# Tuning a nanobody against a bacterial response regulator

The target is a response regulator from a Bacteroidota bacterium, possibly just one domain of the protein. The binding site centers on a helical stretch that carries A13, D14, N15, F17, V18 and W21, with D12 and P117 in nearby loops.

The target sequence: MKHKLVLLVDDDADNNFVNAWILKKEFAEEVEAKQSAQEAIEYLRQRSNLRLELPSVIFLDIRMPIMDGFAFLDEFEKLSSHVKENCKIVMLSSSFDKSDYNRAMDNSHVVKYINKPLTPEALNDIK

The starting nanobody: QVQLVESGGGLVQAGDSLRLSCAASGRTDSILLMGWFRQAPGKERERVASILVSSGLTDYADSVKGRFTISRDNAKRTLYLQMNTLKPEDTAVYYCAAYSSSSRRYWGQGTQVTVSS

The predicted pose of the binder on its target:
Amino acid sequence: MKHKLVLLVDDDADNNFVNAWILKKEFAEEVEAKQSAQEAIEYLRQRSNLRLELPSVIFLDIRMPIMDGFAFLDEFEKLSSHVKENCKIVMLSSSFDKSDYNRAMDNSHVVKYINKPLTPEALNDIK
Amino acid sequence: QVQLVESGGGLVQAGDSLRLSCAASGRTDSILLMGWFRQAPGKERERVASILVSSGLTDYADSVKGRFTISRDNAKRTLYLQMNTLKPEDTAVYYCAAYSSSSRRYWGQGTQVTVSS
């Protein structure tokens, strides 16, 4: 059963293009992509304020300019409880880093840490 | 491991068409996406167009949509960029790029396109 809406956050347009294609094929009916953490936070705030459907999963790149994935998590914590209760976070990394992994998985909203690019196998256990 | 060689750049006048080619060689079986970037003097390199190798789906920057067409000849392992209705602001070095299943990106050396008014 596919998710209705998911959010991709990655500053690289090609990462978003490839991963959105994989997600739409294997995981979600609709995929929204943002190229900055700032845009993604504002998107979530706006959808909550307008009582629109929230993305059930947020695929969040760690390395982004200005506001990285961990700074996104700090801002995400400030959002409404409605957003935080309905949006799960999956962190994306281009290479494994044990410190990043530990830091990501210590966050209660983060349900998984995946190396890029996304694969059907990596998506299989995300509910 | 992947080598990309661009060709077809040159000097043209506004309104002209130009076709760029990119020959790919080496270990190309892991390439998910190919594309074109460009860099004008004093500006950051920007994405122009991309094509998914498996599906042929394409994506374009807004500034070139409707004027540029990306395509690929699988048999020749060649990527093309057809540029129609060229404008002086299209003047840049154009780079072929390949994006692998390991998230590694490969770049060509670039070809100059200059559009005079």

Residues are numbered sequentially along each chain, without an antibody numbering scheme. Every structure here is a computer model, and every binding outcome is a prediction drawn from those models.

At the start, the binder's CDR2 loop gathers around the target's F17 and W21, CDR1 meets D14, F17 and V18, and CDR3 reaches D12, D14, N15 and V18. The framework joins in through R47, which rests against A13 and forms a salt bridge with D14. Each mutant is built on the running best, initially this design, and compared with it.

## S50N+S55R

In the binder's CDR2, S50 hydrogen-bonds to the target's D14 and lies against F17, while S55 just grazes W21. Does S50N+S55R affect binding? It seems to: predicted binding weakens.

The nanobody shifts. N50 now meets the target's W21, and R55 forms a salt bridge with E26 and touches P120. Despite these and other gains, D14 loses its contacts with binder residues 33, 47 and 50, and the binder's L52 leaves F17. The new contacts probably fail to make up for that, though neither substitution can be blamed alone.

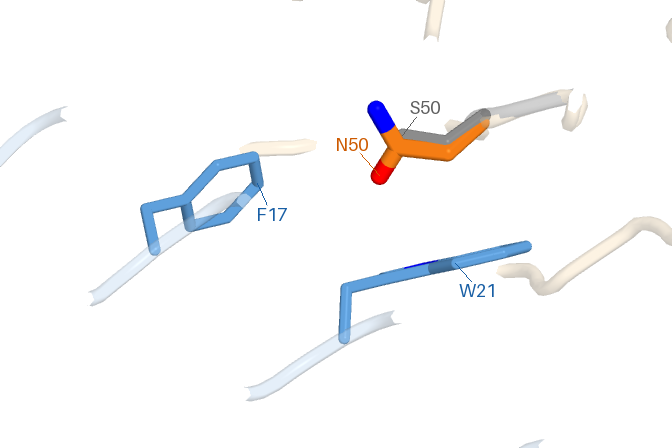
S50N near F17 and W21, with the old binder laid onto the new pose, the old side chain in gray, the new one in orange and target residues in blue. Each close-up shows one of several predicted models, with close polar atoms joined by dashes; a bond that most other predictions lack is treated as absent in the text.

## L57V

The binder's L57, also in CDR2, brushes the target's F17 and W21. What is the verdict on L57V? Strongly detrimental, by prediction.

The model finds no convincing placement for this mutant. Valine branches closer to the backbone and might disturb the loop, but such faint original contacts don't explain so large a drop.

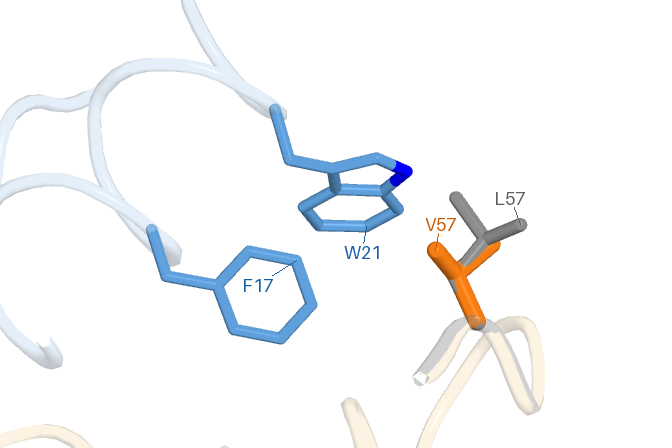
L57V beside the target's F17 and W21, with the mutant laid onto the earlier pose.

## L32D+S54D

The binder's L32 in CDR1 skims the target's V18 and P117, and S54 in CDR2 skims W21. Is L32D+S54D a better binder, a worse one or equivalent? A far worse one, the model predicts.

No reliable binding arrangement emerges. Both carboxylates would sit near nonpolar groups, where shedding water is costly, so either could be responsible.

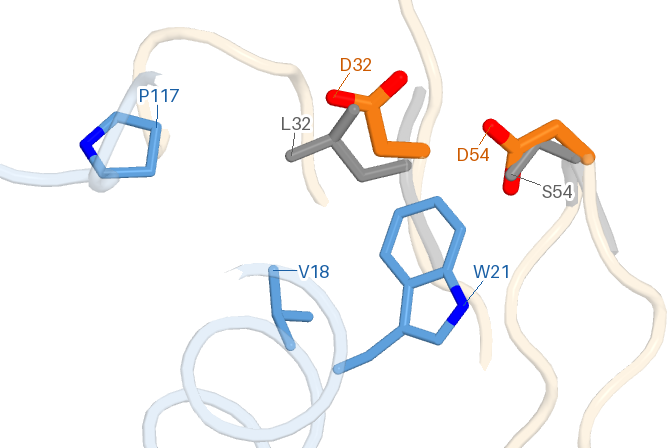
L32D+S54D near the target's V18, W21 and P117, with the mutant laid onto the earlier pose.

## L32W

The binder's L32 has only glancing contact with the target's V18 and P117. Does L32W make a difference? It appears to: predicted binding falls sharply.

The complex becomes too uncertain to read contacts from. Tryptophan is hydrophobic like leucine, but its broad, rigid ring may not fit here.

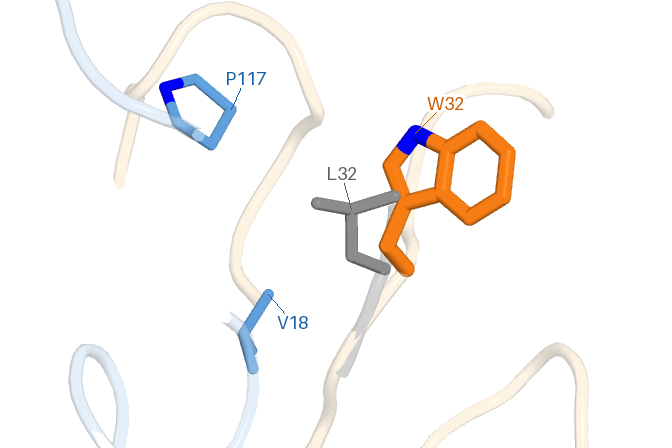
L32W by the target's V18 and P117, with the mutant laid onto the earlier pose.

## L33K

Next door in CDR1, the binder's L33 nestles against the target's D14, F17 and V18. How does L33K fare? It is predicted to be very harmful.

The model cannot settle on a docking position. Lysine might seem a partner for D14, but it would also bring a charge against F17 and V18, where leucine's compact, nonpolar shape likely fits better.

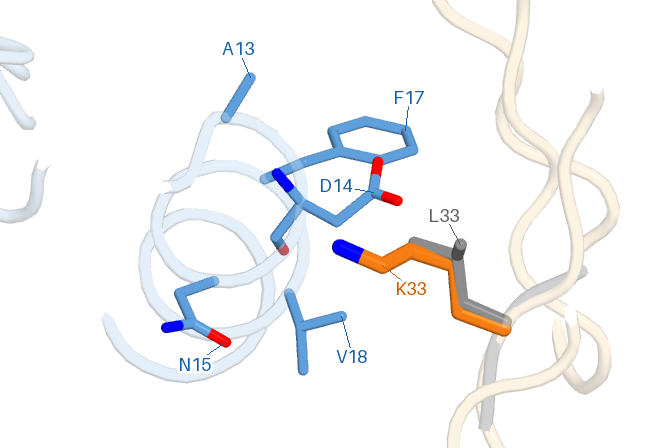
L33K among the target's A13, D14, N15, F17 and V18, with the mutant laid onto the earlier pose.

## S55T+S103T

The binder's S55 lightly touches the target's W21, and S103 in CDR3 lightly touches K116 and P117. Is S55T+S103T better, worse or the same? Far worse, in the prediction.

No dependable pose is found. Each threonine keeps the hydroxyl and adds only a methyl group, and the contacts offer no explanation for the loss.

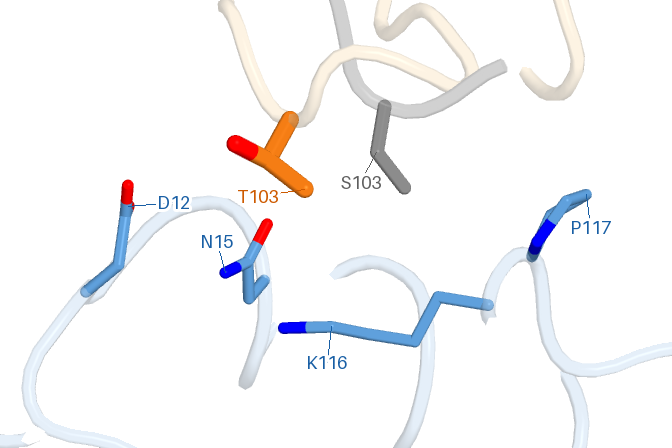
S103T with the target's D12, N15, K116 and P117.

## Y99W

In CDR3, the binder's Y99 hydrogen-bonds to the target's N15 and leans on V18. Does Y99W change binding? Apparently so: modeled binding is weaker.

The mutant's placement is uncertain. Tryptophan can donate a hydrogen bond, but from a different spot on a bulkier ring, so it may be unable to reach N15 as tyrosine does.

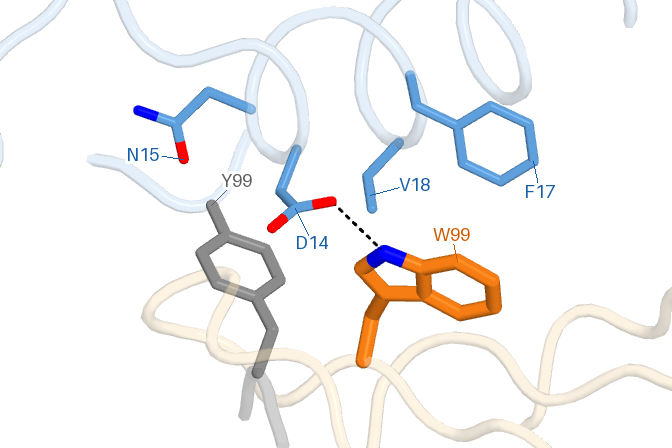
Y99W with the target's D14, N15, F17 and V18.

## Y99F+S103M

The binder's Y99 engages the target's N15 and V18, while S103 sits at the fringe by K116 and P117. What is the call on Y99F+S103M? Severely detrimental, according to the model.

No trustworthy complex results. Phenylalanine lacks tyrosine's hydroxyl, so its side chain cannot hydrogen-bond to N15. That is a plausible cause, although the methionine may contribute.

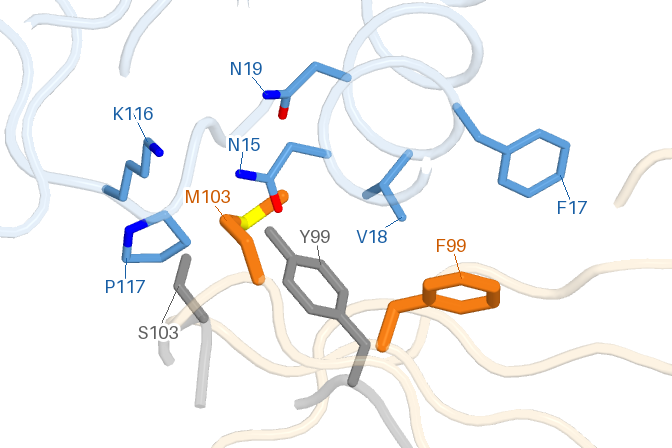
Y99F+S103M with the target's N15, F17, V18, N19, K116 and P117.

## S101R+S102N

The binder's S101 and S102, both in CDR3, only brush the target's P117. Does S101R+S102N give a better, worse or equivalent binder? The prediction is roughly equivalent.

R101 still only brushes P117, and N102 has no lasting contact with the target. This part of the loop probably has room for larger polar side chains without gaining from them. The starting design remains the running best.

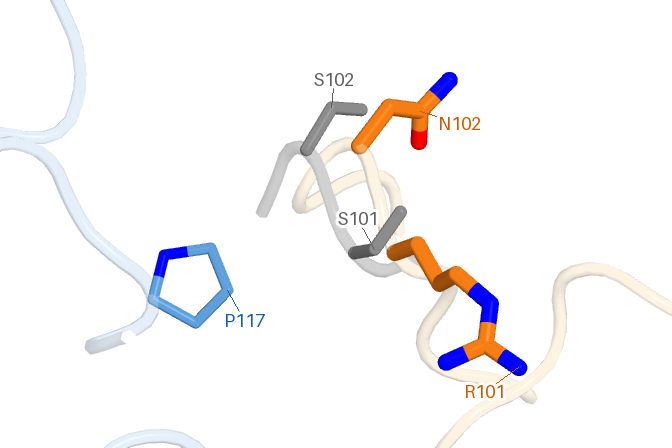
S101R+S102N near the target's P117.

## L33I

The binder's L33 fits against the target's D14, F17 and V18. Does L33I matter for binding? It seems to: predicted binding drops steeply.

The model no longer places the nanobody with any certainty. Isoleucine matches leucine in size and hydrophobicity but branches at a different carbon. Together with L33K, this suggests that the position depends on leucine's particular shape.

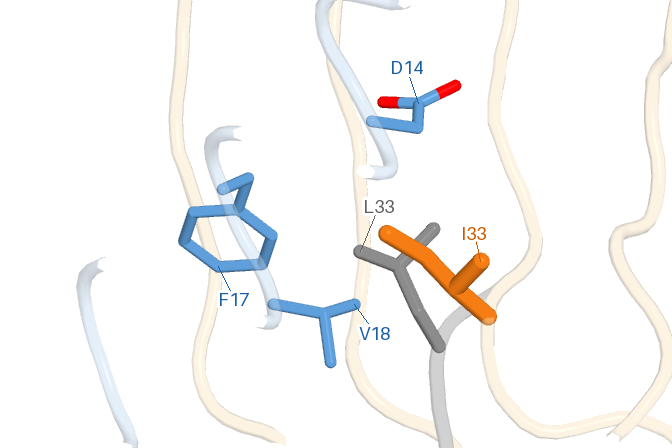
L33I with the target's D14, F17 and V18.

## S55D+S102D

The binder's S55 is at the edge of the target's W21, and S102 is at the edge of P117. What is the verdict on S55D+S102D? Beneficial, by prediction, and it becomes the running best.

D55 hydrogen-bonds to W21, whose ring NH is a natural donor for a carboxylate, and the binder's S54 settles against the same tryptophan. D102 makes no steady contact with the target. The new bond is the likelier explanation, but the two substitutions are not tested separately.

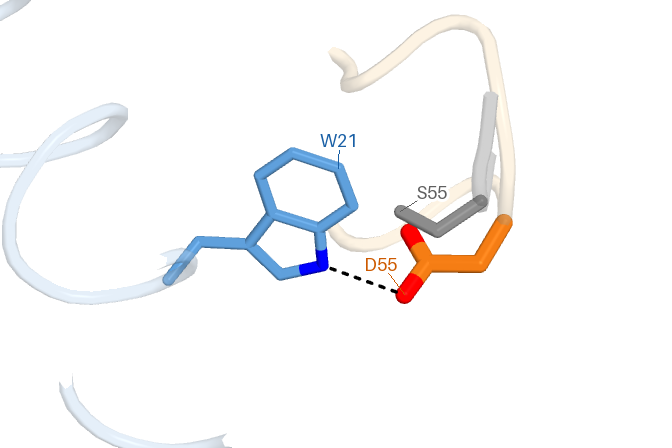
S55D beside the target's W21.

## S54F+D59Y

In the running best's CDR2, S54 rests on the target's W21 and D59 on F17. Is S54F+D59Y an improvement, a setback or a tie? A large setback, the model predicts.

No clear binding pose remains. Aromatic rings can pair well with other aromatics, but these two may crowd a surface that CDR2 already covers. Their separate effects are unknown.

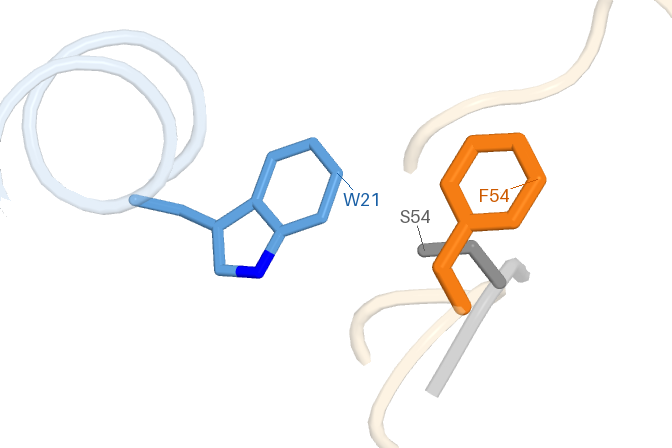
S54F beside the target's W21.

## L57S

The binder's L57 still makes only slight contact with the target's F17 and W21. Does L57S affect binding? It doesn't appear to: the prediction is about the same, and the substitution is not kept.

S57 grazes F17, and the binder's L52 picks up V18. Leucine's bulk seems dispensable, so a smaller side chain is unlikely to be the whole reason for the L57V result, although that mutant had a different parent.

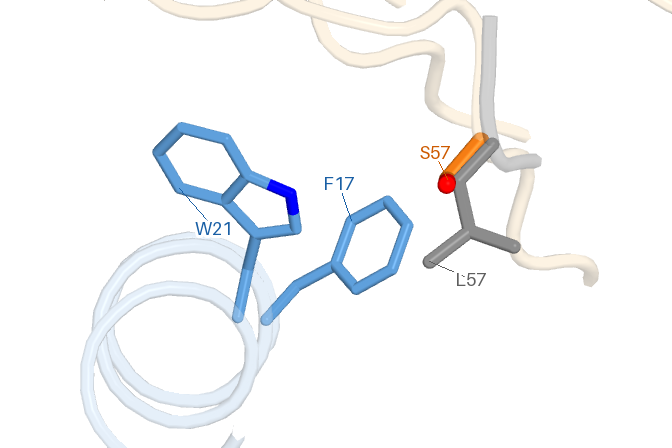
L57S with the target's F17 and W21.

## S103N

The binder's S103 lies just within reach of the target's K116 and P117. How does S103N come out? Neutral, as modeled, so serine stays.

N103 rests against the target's S94 and K116. These contacts lie outside the main helical patch and may be too exposed to add much.

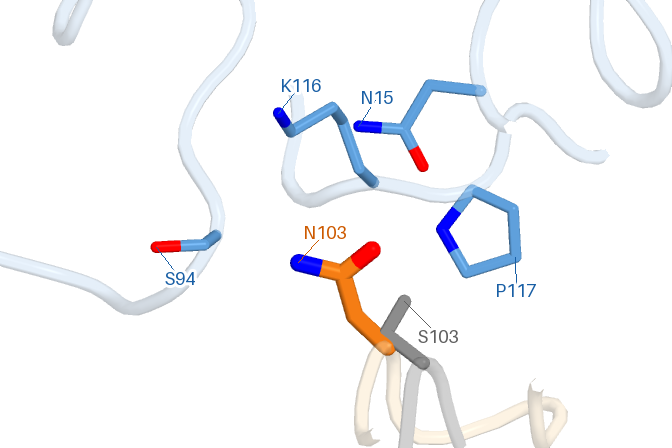
S103N with the target's N15, S94, K116 and P117.

## L52I

In CDR2, the binder's L52 presses against both of the target's aromatic residues at the site, F17 and W21. Is L52I better, worse or equivalent? It is predicted to be a better binder, and it joins S55D+S102D in the running best.

I52 keeps both contacts, while the binder's S54 eases away from W21. The contacts alone don't explain the gain. Isoleucine may fit the rings more snugly or steady the loop. The same swap is costly at position 33, so how conservative a substitution is depends on its surroundings.

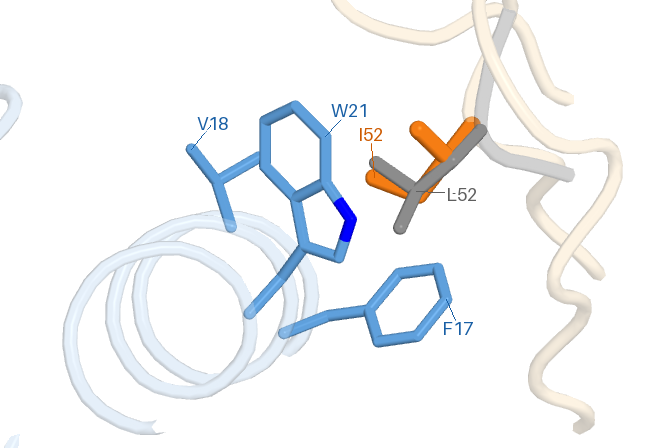
L52I with the target's F17, V18 and W21.

## S103E

In the current running best, the binder's S103 hydrogen-bonds to the backbone of the target's K116. Does S103E alter binding? Seemingly not: predicted binding holds about level, and serine stays.

E103 lies against K116 without that hydrogen bond, and no salt bridge appears despite the opposite charges. As with S103N, the contact here seems to count for little.

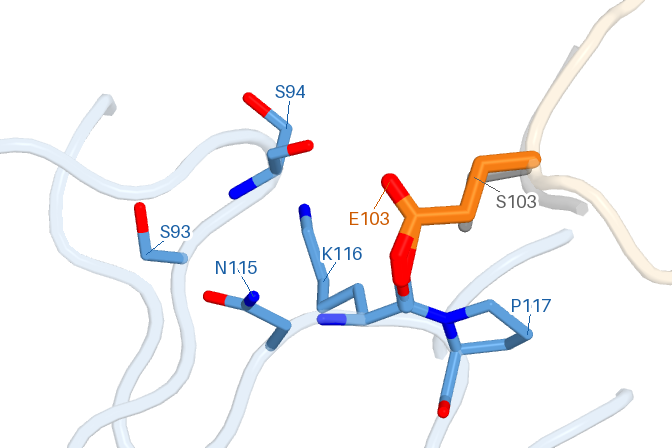
S103E with the target's S93, S94, N115, K116 and P117.

## Y99R

The binder's Y99 still hydrogen-bonds to the target's N15 and touches V18. What is the verdict on Y99R? Beneficial in the prediction, and it is carried forward.

R99 keeps a hydrogen bond to N15 but gives up V18. The binder's L32 now sits against V18 and W21, while R105 loses its salt bridge to D14 and retains the one to D12. A well-placed hydrogen bond probably matters more here than a ring, which would fit the tryptophan and phenylalanine mutants too. Arginine's charge may also suit the nearby target aspartates.

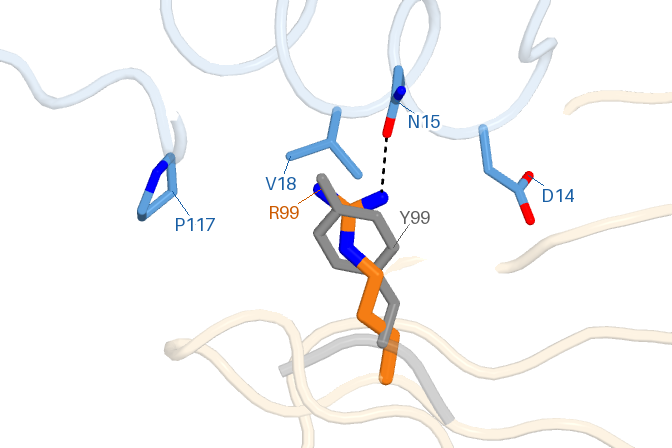
Y99R with the target's D14, N15, V18 and P117.

## The resulting design

The best design overall carries L52I+S55D+Y99R+S102D. It is predicted to bind far better than the starting nanobody, and its interface is modeled with confidence.

Its sequence: QVQLVESGGGLVQAGDSLRLSCAASGRTDSILLMGWFRQAPGKERERVASIIVSDGLTDYADSVKGRFTISRDNAKRTLYLQMNTLKPEDTAVYYCAARSSDSRRYWGQGTQVTVSS

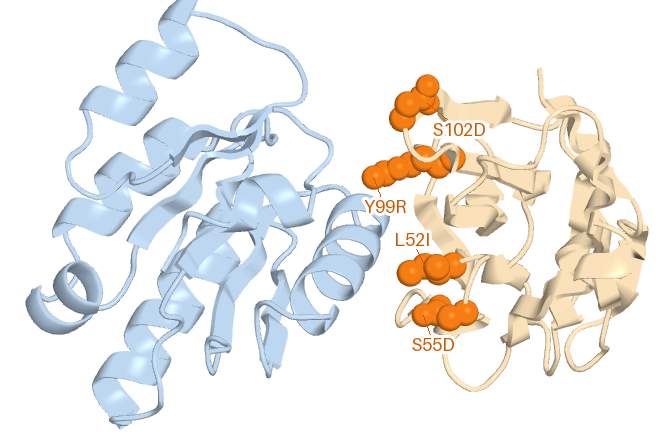
The whole final complex, with the target in pale blue, the binder in pale orange and side chains that differ from the start as orange spheres.

## What this target wants from a binder

The predictions favor covering the target's F17, V18 and W21 with medium-sized aliphatic side chains. Shape matters: they prefer leucine at binder position 33 and isoleucine at 52, with L32 lying against V18 and W21. The binder's L57 and D59 also touch F17, though serine is tolerated at 57.

Around that patch, the favored design supplies polar partners. The target's D14 takes a salt bridge from R47 and a hydrogen bond from S50, and D12 pairs with R105. N15 is best served by a hydrogen-bonding side chain at 99, with arginine ahead of tyrosine. W21 bonds to an aspartate at 55, a substitution tested only alongside S102D. Binder positions 101 to 103 accept several polar replacements with little predicted effect.

The models argue against lysine or isoleucine at 33, tryptophan at 32 or 99, and valine at 57. They also disfavor the pairs S50N+S55R, L32D+S54D, S55T+S103T, Y99F+S103M and S54F+D59Y, without showing which member is at fault. More broadly, they favor keeping the grip on D14 and N15 and refining the fit around F17 and W21 over adding bulk or reaching for contacts farther out.